Biochemist: How does a small binder cover exposed aromatic rings while also satisfying the acids and amides on the strands beside them? That is the problem at this site on a DUF1735 domain-containing protein from a Saprospiraceae bacterium.

The target sequence is: MKQIHFLSGLVLLISITLSCSKDNDSSQACSNFPVLSQSITLNGTSTKLSIAQLILTSEAGEDEYNMSISTVSSDCNKQTTFSLNINLPSGTKLNGTYPITDFFLADFQEFSGNYLTQVISPTSQNIVELDSGTIKVVDKGSKLYNFDLSAVLAGTGERVTLKGDVQF

The starting minibinder, 74 residues long, is: RNKFPFGMQLVSTYVQLGQVDKAVDFLIRYAKFVDPEKSIELAQSAVEQYRDNGDDDKQDEFQEKFEKEFDKLQ

Modelled complex:
């Protein structure tokens, strides 16, 4: 079809609603968001992962890592998603400490991305770019990564953190 | 580095969230810092996505705002 299927793979909204055909039986505590068994620390609070998606594309001597990491609040009312992108020279492992840089300025081995929050009640959603910060990544093999992310949000200047293991 | 693939993904995200102003702002920055012809390709994709979603009001709003801001770059 069109590039729409690429967006669907992102999803944030779409994957949750479309794939919520319903048999979401992870923890069963949330009807509106998937809940995975893994936990992670978001902004200093232990919470459950909701979505963990990695798309790795190799082309023209570079590897593009495109990741979506979502958490769900314990009251099931809020999903928080980090959308992260980094390009590495082909054959380079995603492992190390990388700066977060504006999308238009980001070069090889620099992350860029967005911070999306979705709240069910009262209904709201907000997406902002990651303005600056760092992400420390440890490649633990088999698509398991440890993240230690600290970022400043564009606009508000709020600092956000995400720390722990993500199995893709 | 090739910014078109992730750029398309970000545009599609803004379209899906109904955030017309953020989509326009992103594409105008893309035209300034990356490539104005590629920005037009991304904008055409956004118009198609709004149309495919049946969101005629946002399609019209996006197109009008993008053309207005893009013309300022000429």
């Amino acid at each position: 079809m069109k590039q729409i299927h690429f967006l669907s793979g992102l999803v944030l909204l779409i994957s949750i609603t479309l794939s919520c055909s319903k048999d979401n039986d992870s923890s069963q505590a949330c009807s509106n968001f998937p809940v995975l068994s893994q936990s992670i620390t978001l902004n200093g609070t232990s919470t459950k992962l909701s979505i963990a998606q990695l798309i790795l594309t190799s082309e023209a001597g570079e590897d593009e890592y495109n990741m979506s990491i979502s958490t769900v609040s314990s009251d099931c009312n809020k999903q928080t998603t980090f959308s992260l992108n980094i390009n590495l020279p082909s054959g380079t492992k995603l492992n190390g400490t990388y700066p977060i840089t504006d999308f238009f300025l980001a070069d090889f081995q620099e992350f860029s991305g967005n911070y999306l929050t979705q709240v069910i009640s009262p209904t709201s959603q907000n997406i902002v770019e990651l303005d600056s910060g760092t992400i420390k990544v440890v490649d633990k093999g088999s698509k398991l990564y440890n993240f230690d992310l600290s970022a400043v949000l564009a606009g508000t200047g709020e600092r956000v953190t995400l720390k722990g293991d993500v199995q893709f | 580095r090739n910014k078109f693939p992730f750029g398309m993904q970000l545009v599609s995200t803004y379209v899906q969230l109904g955030q017309v102003d953020k989509a326009v702002d992103f594409l105008i920055r893309y035209a300034k810092f990356v490539d104005p012809e590629k920005s037009i390709e991304l904008a055409q994709s956004a118009v198609e996505q709004y149309r495919d979603n049946g969101d005629d009001d946002k399609q019209d709003e996006f197109q009008e705002k993008f053309e207005k801001e893009f013309d300022k770059l000429q």

Structural biologist: The structures and binding outcomes here are all predictions, with no measured affinities behind them. The binder starts with its N-terminal loop near target A106, helix 1 across the strands, and helix 2 against target F103 and F104. Each mutant is built on, and compared with, the best design so far, which we call the reference.

Biochemist: What does F6Y do in helix 1?

Structural biologist: It is predicted to be advantageous and becomes the reference. The ring still lies against target N85 and F103, and the added hydroxyl allows hydrogen bonds to the side chain and backbone of target S83. These probably outweigh the contacts that binder positions 6 and 9 lose with target N66.

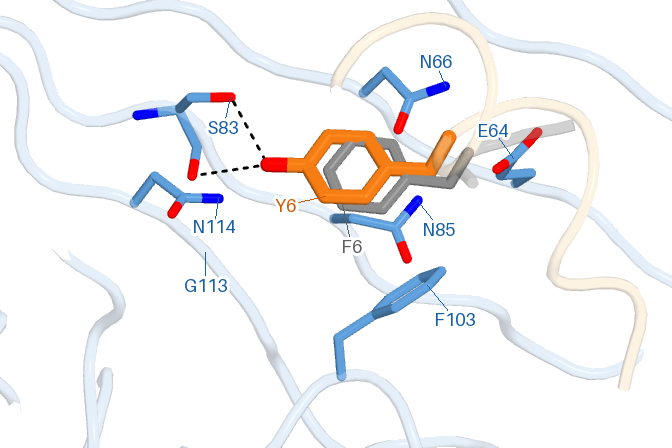
F6Y, with the old side chain gray, the new one orange, and target residues including S83, N85 and F103 blue. In every panel, a dashed line is a polar contact in that particular model; the description keeps to bonds found in a majority of the models.

Biochemist: And Y6F/Y30F?

Structural biologist: The prediction is that this pair is damaging. Binder position 6 loses its bonds to target S83, while position 30 in helix 2 stays against target F103 and F104. Given the previous mutant, I suspect the reversal at 6, though Y30F may contribute.

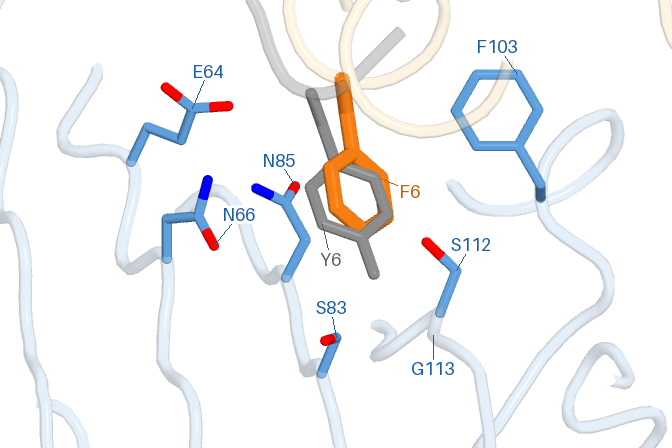
Y6F beside target S83, N85 and F103.

Biochemist: What about K22Y in helix 2?

Structural biologist: That is predicted to be severely damaging. Lysine donates a hydrogen bond to the backbone of target I127, whereas tyrosine only grazes that residue. A flexible amine apparently reaches where a rigid ring cannot.

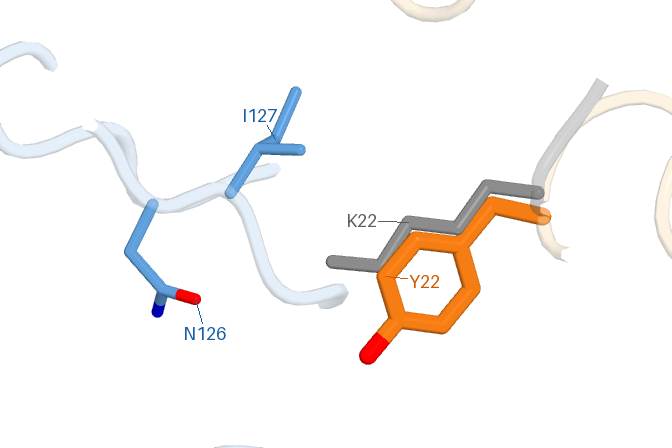
K22Y with target N126 and I127.

Biochemist: How does M8I fare in helix 1?

Structural biologist: It is computed to be damaging. Methionine only brushes target F6, and isoleucine finds no lasting partner. Binder P5 also leaves target E64, but these small changes do not clearly explain the result.

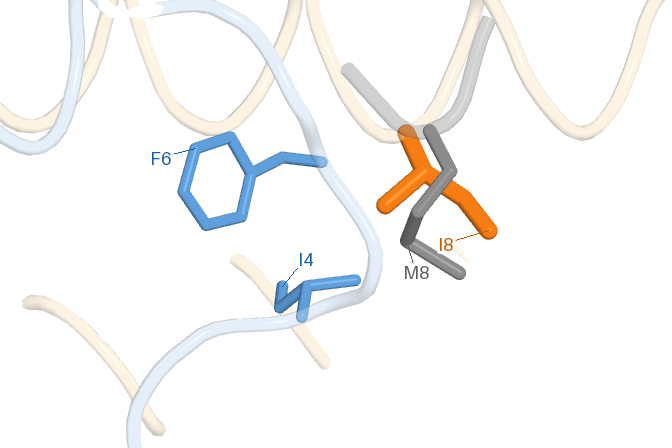
M8I near target I4 and F6.

Biochemist: Suppose the same helix takes P5G/Q9I.

Structural biologist: The pair is predicted to be advantageous, and both replacements carry forward. Proline's packing on target E64 gives way to hydrogen bonds from the binder backbone at G5 and Y6. Isoleucine settles against target N66, which glutamine hardly reached. Removing proline frees a backbone NH, which may suit the acid, but neither replacement can be credited alone.

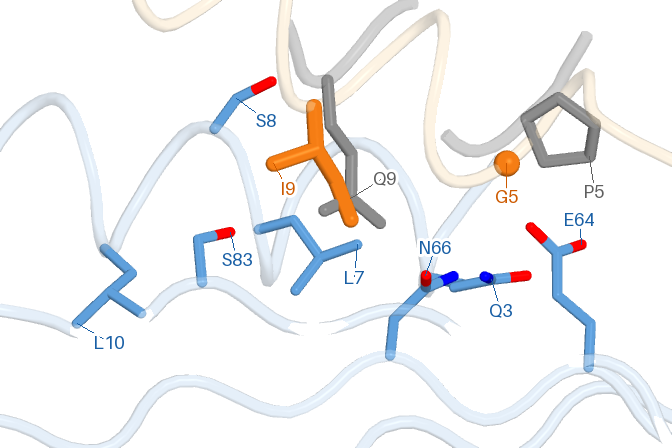
P5G/Q9I with target L7, E64 and N66.

Biochemist: What happens with Y14H/F26E, one in each helix?

Structural biologist: This is expected to be strongly damaging. Histidine retains little of tyrosine's contact with target I127. Glutamate gives up the ring's packing on target F103 and F104 and sits near target E129, and the binder shifts position. Lost packing and charge repulsion are both plausible causes.

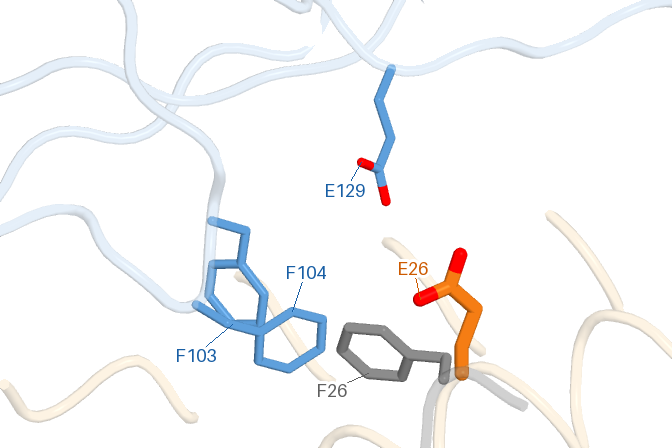
F26E with target F103, F104 and E129.

Biochemist: And R1H/N2I in the N-terminal loop?

Structural biologist: It is predicted to be tolerated, essentially neutral, so the reference stays. Histidine trades arginine's hydrogen bonds to target N85, N87 and A106 for ones to target E62 and D107. Isoleucine keeps position 2's backbone bonds to target E62 and N87 and adds packing. Gains and losses seem to cancel.

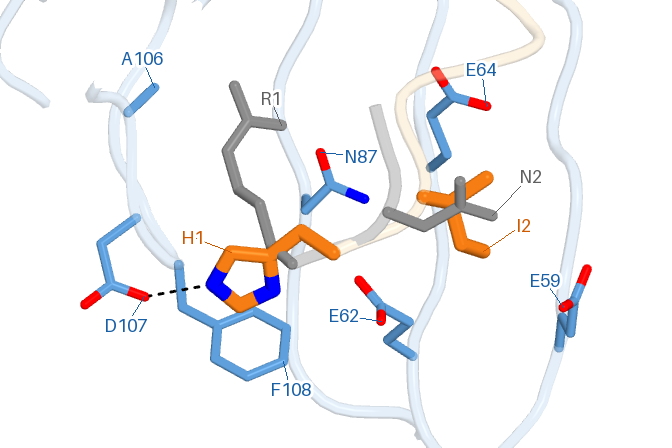
R1H/N2I among target E62, N87 and D107.

Biochemist: What does helix 2 make of F26I/Y30R?

Structural biologist: Together they are predicted to be heavily damaging. Both original rings rest on target F103 and F104, and both new side chains make only glancing contact. This patch probably needs broad nonpolar faces, though I cannot divide the blame.

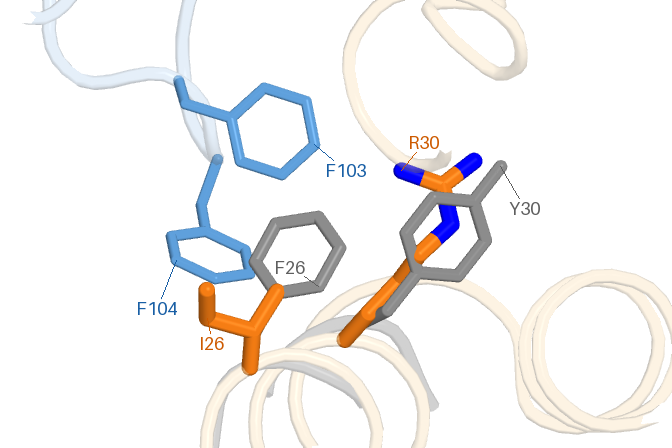
F26I/Y30R facing target F103 and F104.

Biochemist: How about G5N/L10Q in helix 1?

Structural biologist: That mutant is predicted to be advantageous and becomes the reference. Asparagine both packs and hydrogen-bonds with target E64, where glycine offered only backbone. Glutamine hydrogen-bonds to target N114, which leucine merely leaned on. Matching polar groups plausibly compensates for some contacts lost by binder Y6.

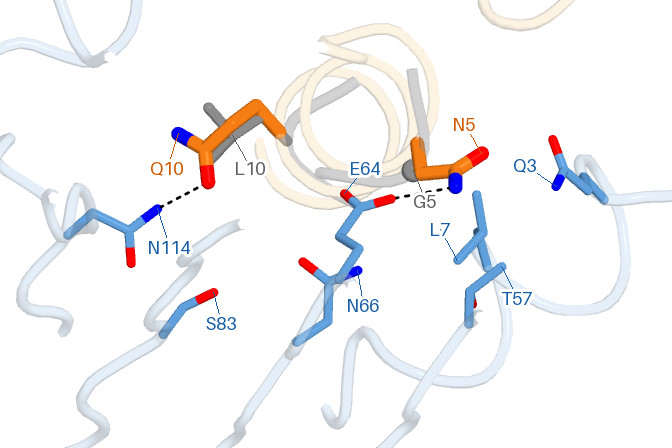
G5N/L10Q with target Q3, E64 and N114.

Biochemist: Does N2R change anything in the loop?

Structural biologist: Yes, it is predicted to be damaging. Arginine gains a salt bridge to target E59, but the backbone bonds to target E62 and N87 disappear, and binder R1 lets go of target N85 and N87. The new charge pair may pull the loop out of place.

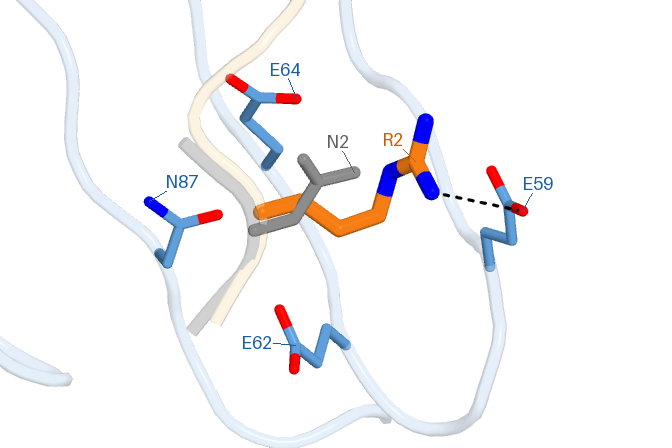
N2R near target E59, E62 and N87.

Biochemist: What of Y6N/Y30M?

Structural biologist: Modelling has it as very damaging. Asparagine bonds to target E64 and N85 instead of the target S83 backbone. Methionine keeps contact with target F104 but loses F103. The new bonds apparently cannot make up for what the rings supplied.

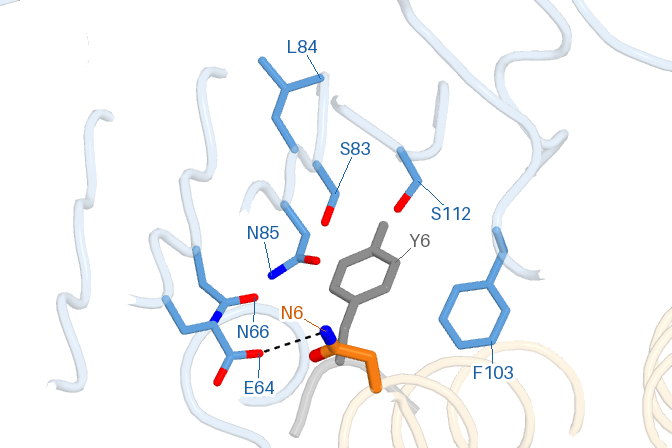
Y6N among target E64, S83, N85 and F103.

Biochemist: And Q19E/F33K?

Structural biologist: This pair is predicted to be advantageous, so both join the reference. Binder position 19, in the loop between the helices, skims target Q125 and I127 before and after. In helix 2, lysine lies against target F104 as phenylalanine did. The contacts leave the gain unexplained.

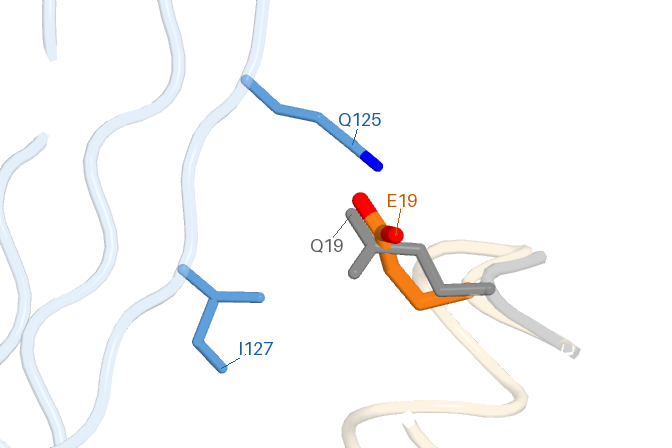
Q19E near target Q125 and I127.

Biochemist: What follows from N5I/Q10L?

Structural biologist: A sharply damaging effect is predicted. Isoleucine loses asparagine's hydrogen bonds to target Q3 and E64 and makes only faint contacts. Leucine touches target N114 without bonding to it. This supports the idea that these polar partners prefer amides to hydrocarbon, although the positions again change together.

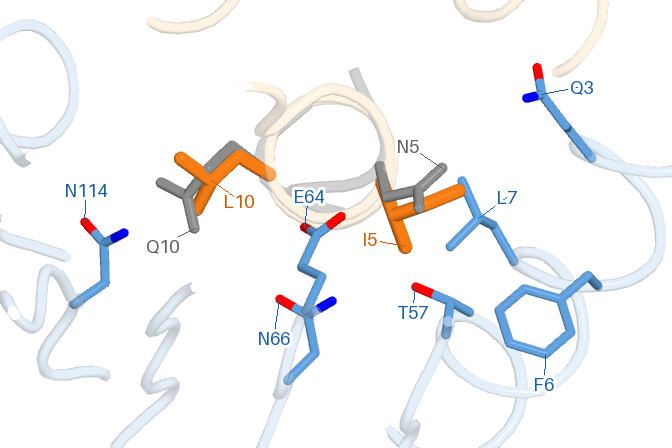
N5I/Q10L with target Q3, E64 and N114.

Biochemist: How does F4L/F26Y compare?

Structural biologist: It is predicted to be damaging. In helix 1, leucine meets target I4, where phenylalanine only grazed target Q3. Tyrosine at 26 preserves the packing on target F103 and F104. Nothing obvious is lost, so the cause is unclear.

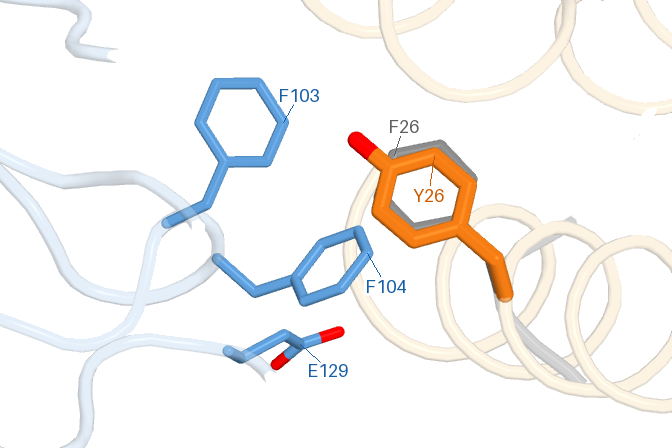
F26Y beside target F103, F104 and E129.

Biochemist: And reversing a loop charge with K3E?

Structural biologist: That replacement is expected to be damaging. Lysine hydrogen-bonds to the backbone of target F103, F104 and A106, while glutamate scarcely reaches F103. The likely reason is that a carboxylate cannot donate hydrogen bonds to carbonyls.

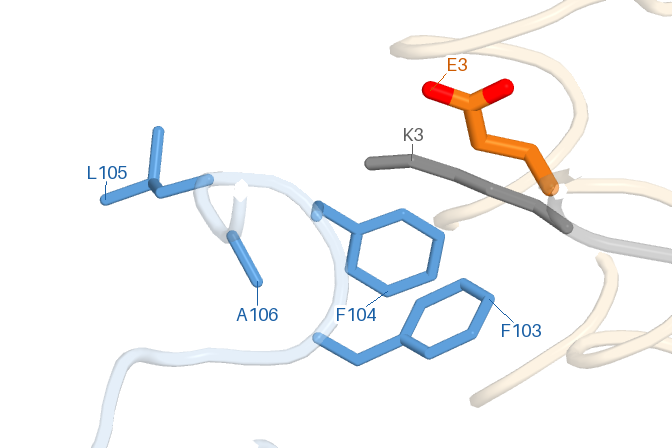
K3E with target F103, F104 and A106.

Biochemist: Which design comes out best overall?

Structural biologist: The one carrying P5N/F6Y/Q9I/L10Q/Q19E/F33K. It is predicted to be far better than the start, with a confidently modelled interface.

Its sequence is: RNKFNYGMIQVSTYVQLGEVDKAVDFLIRYAKKVDPEKSIELAQSAVEQYRDNGDDDKQDEFQEKFEKEFDKLQ

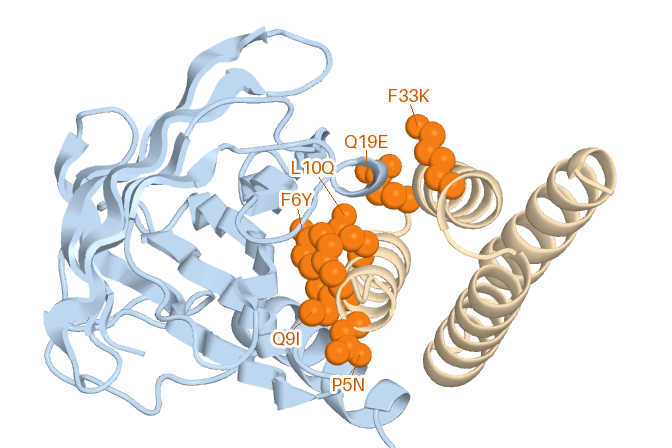
The final complex, with the target pale blue, the binder pale orange, and side chains that differ from the start as orange spheres.

Biochemist: So what does this target want from a binder?

Structural biologist: The predictions favor aromatic rings at binder positions 26 and 30 over target F103 and F104, and a tyrosine at 6 that both packs on target F103 and bonds to target S83. They favor lysines at binder 3 and 22 to donate hydrogen bonds to the target backbone. On evidence from paired replacements, they also favor amides at binder 5 and 10, facing target E64 and N114, and isoleucine at 9, against target L7, L10, V11 and N66. Binder E19 and K33 are favored together, for no evident structural reason.

They argue against stripping rings from the aromatic patch, placing an acid near target E129, making binder 5 and 10 both nonpolar, or buying a salt bridge at the cost of the N-terminal loop's hydrogen bonds.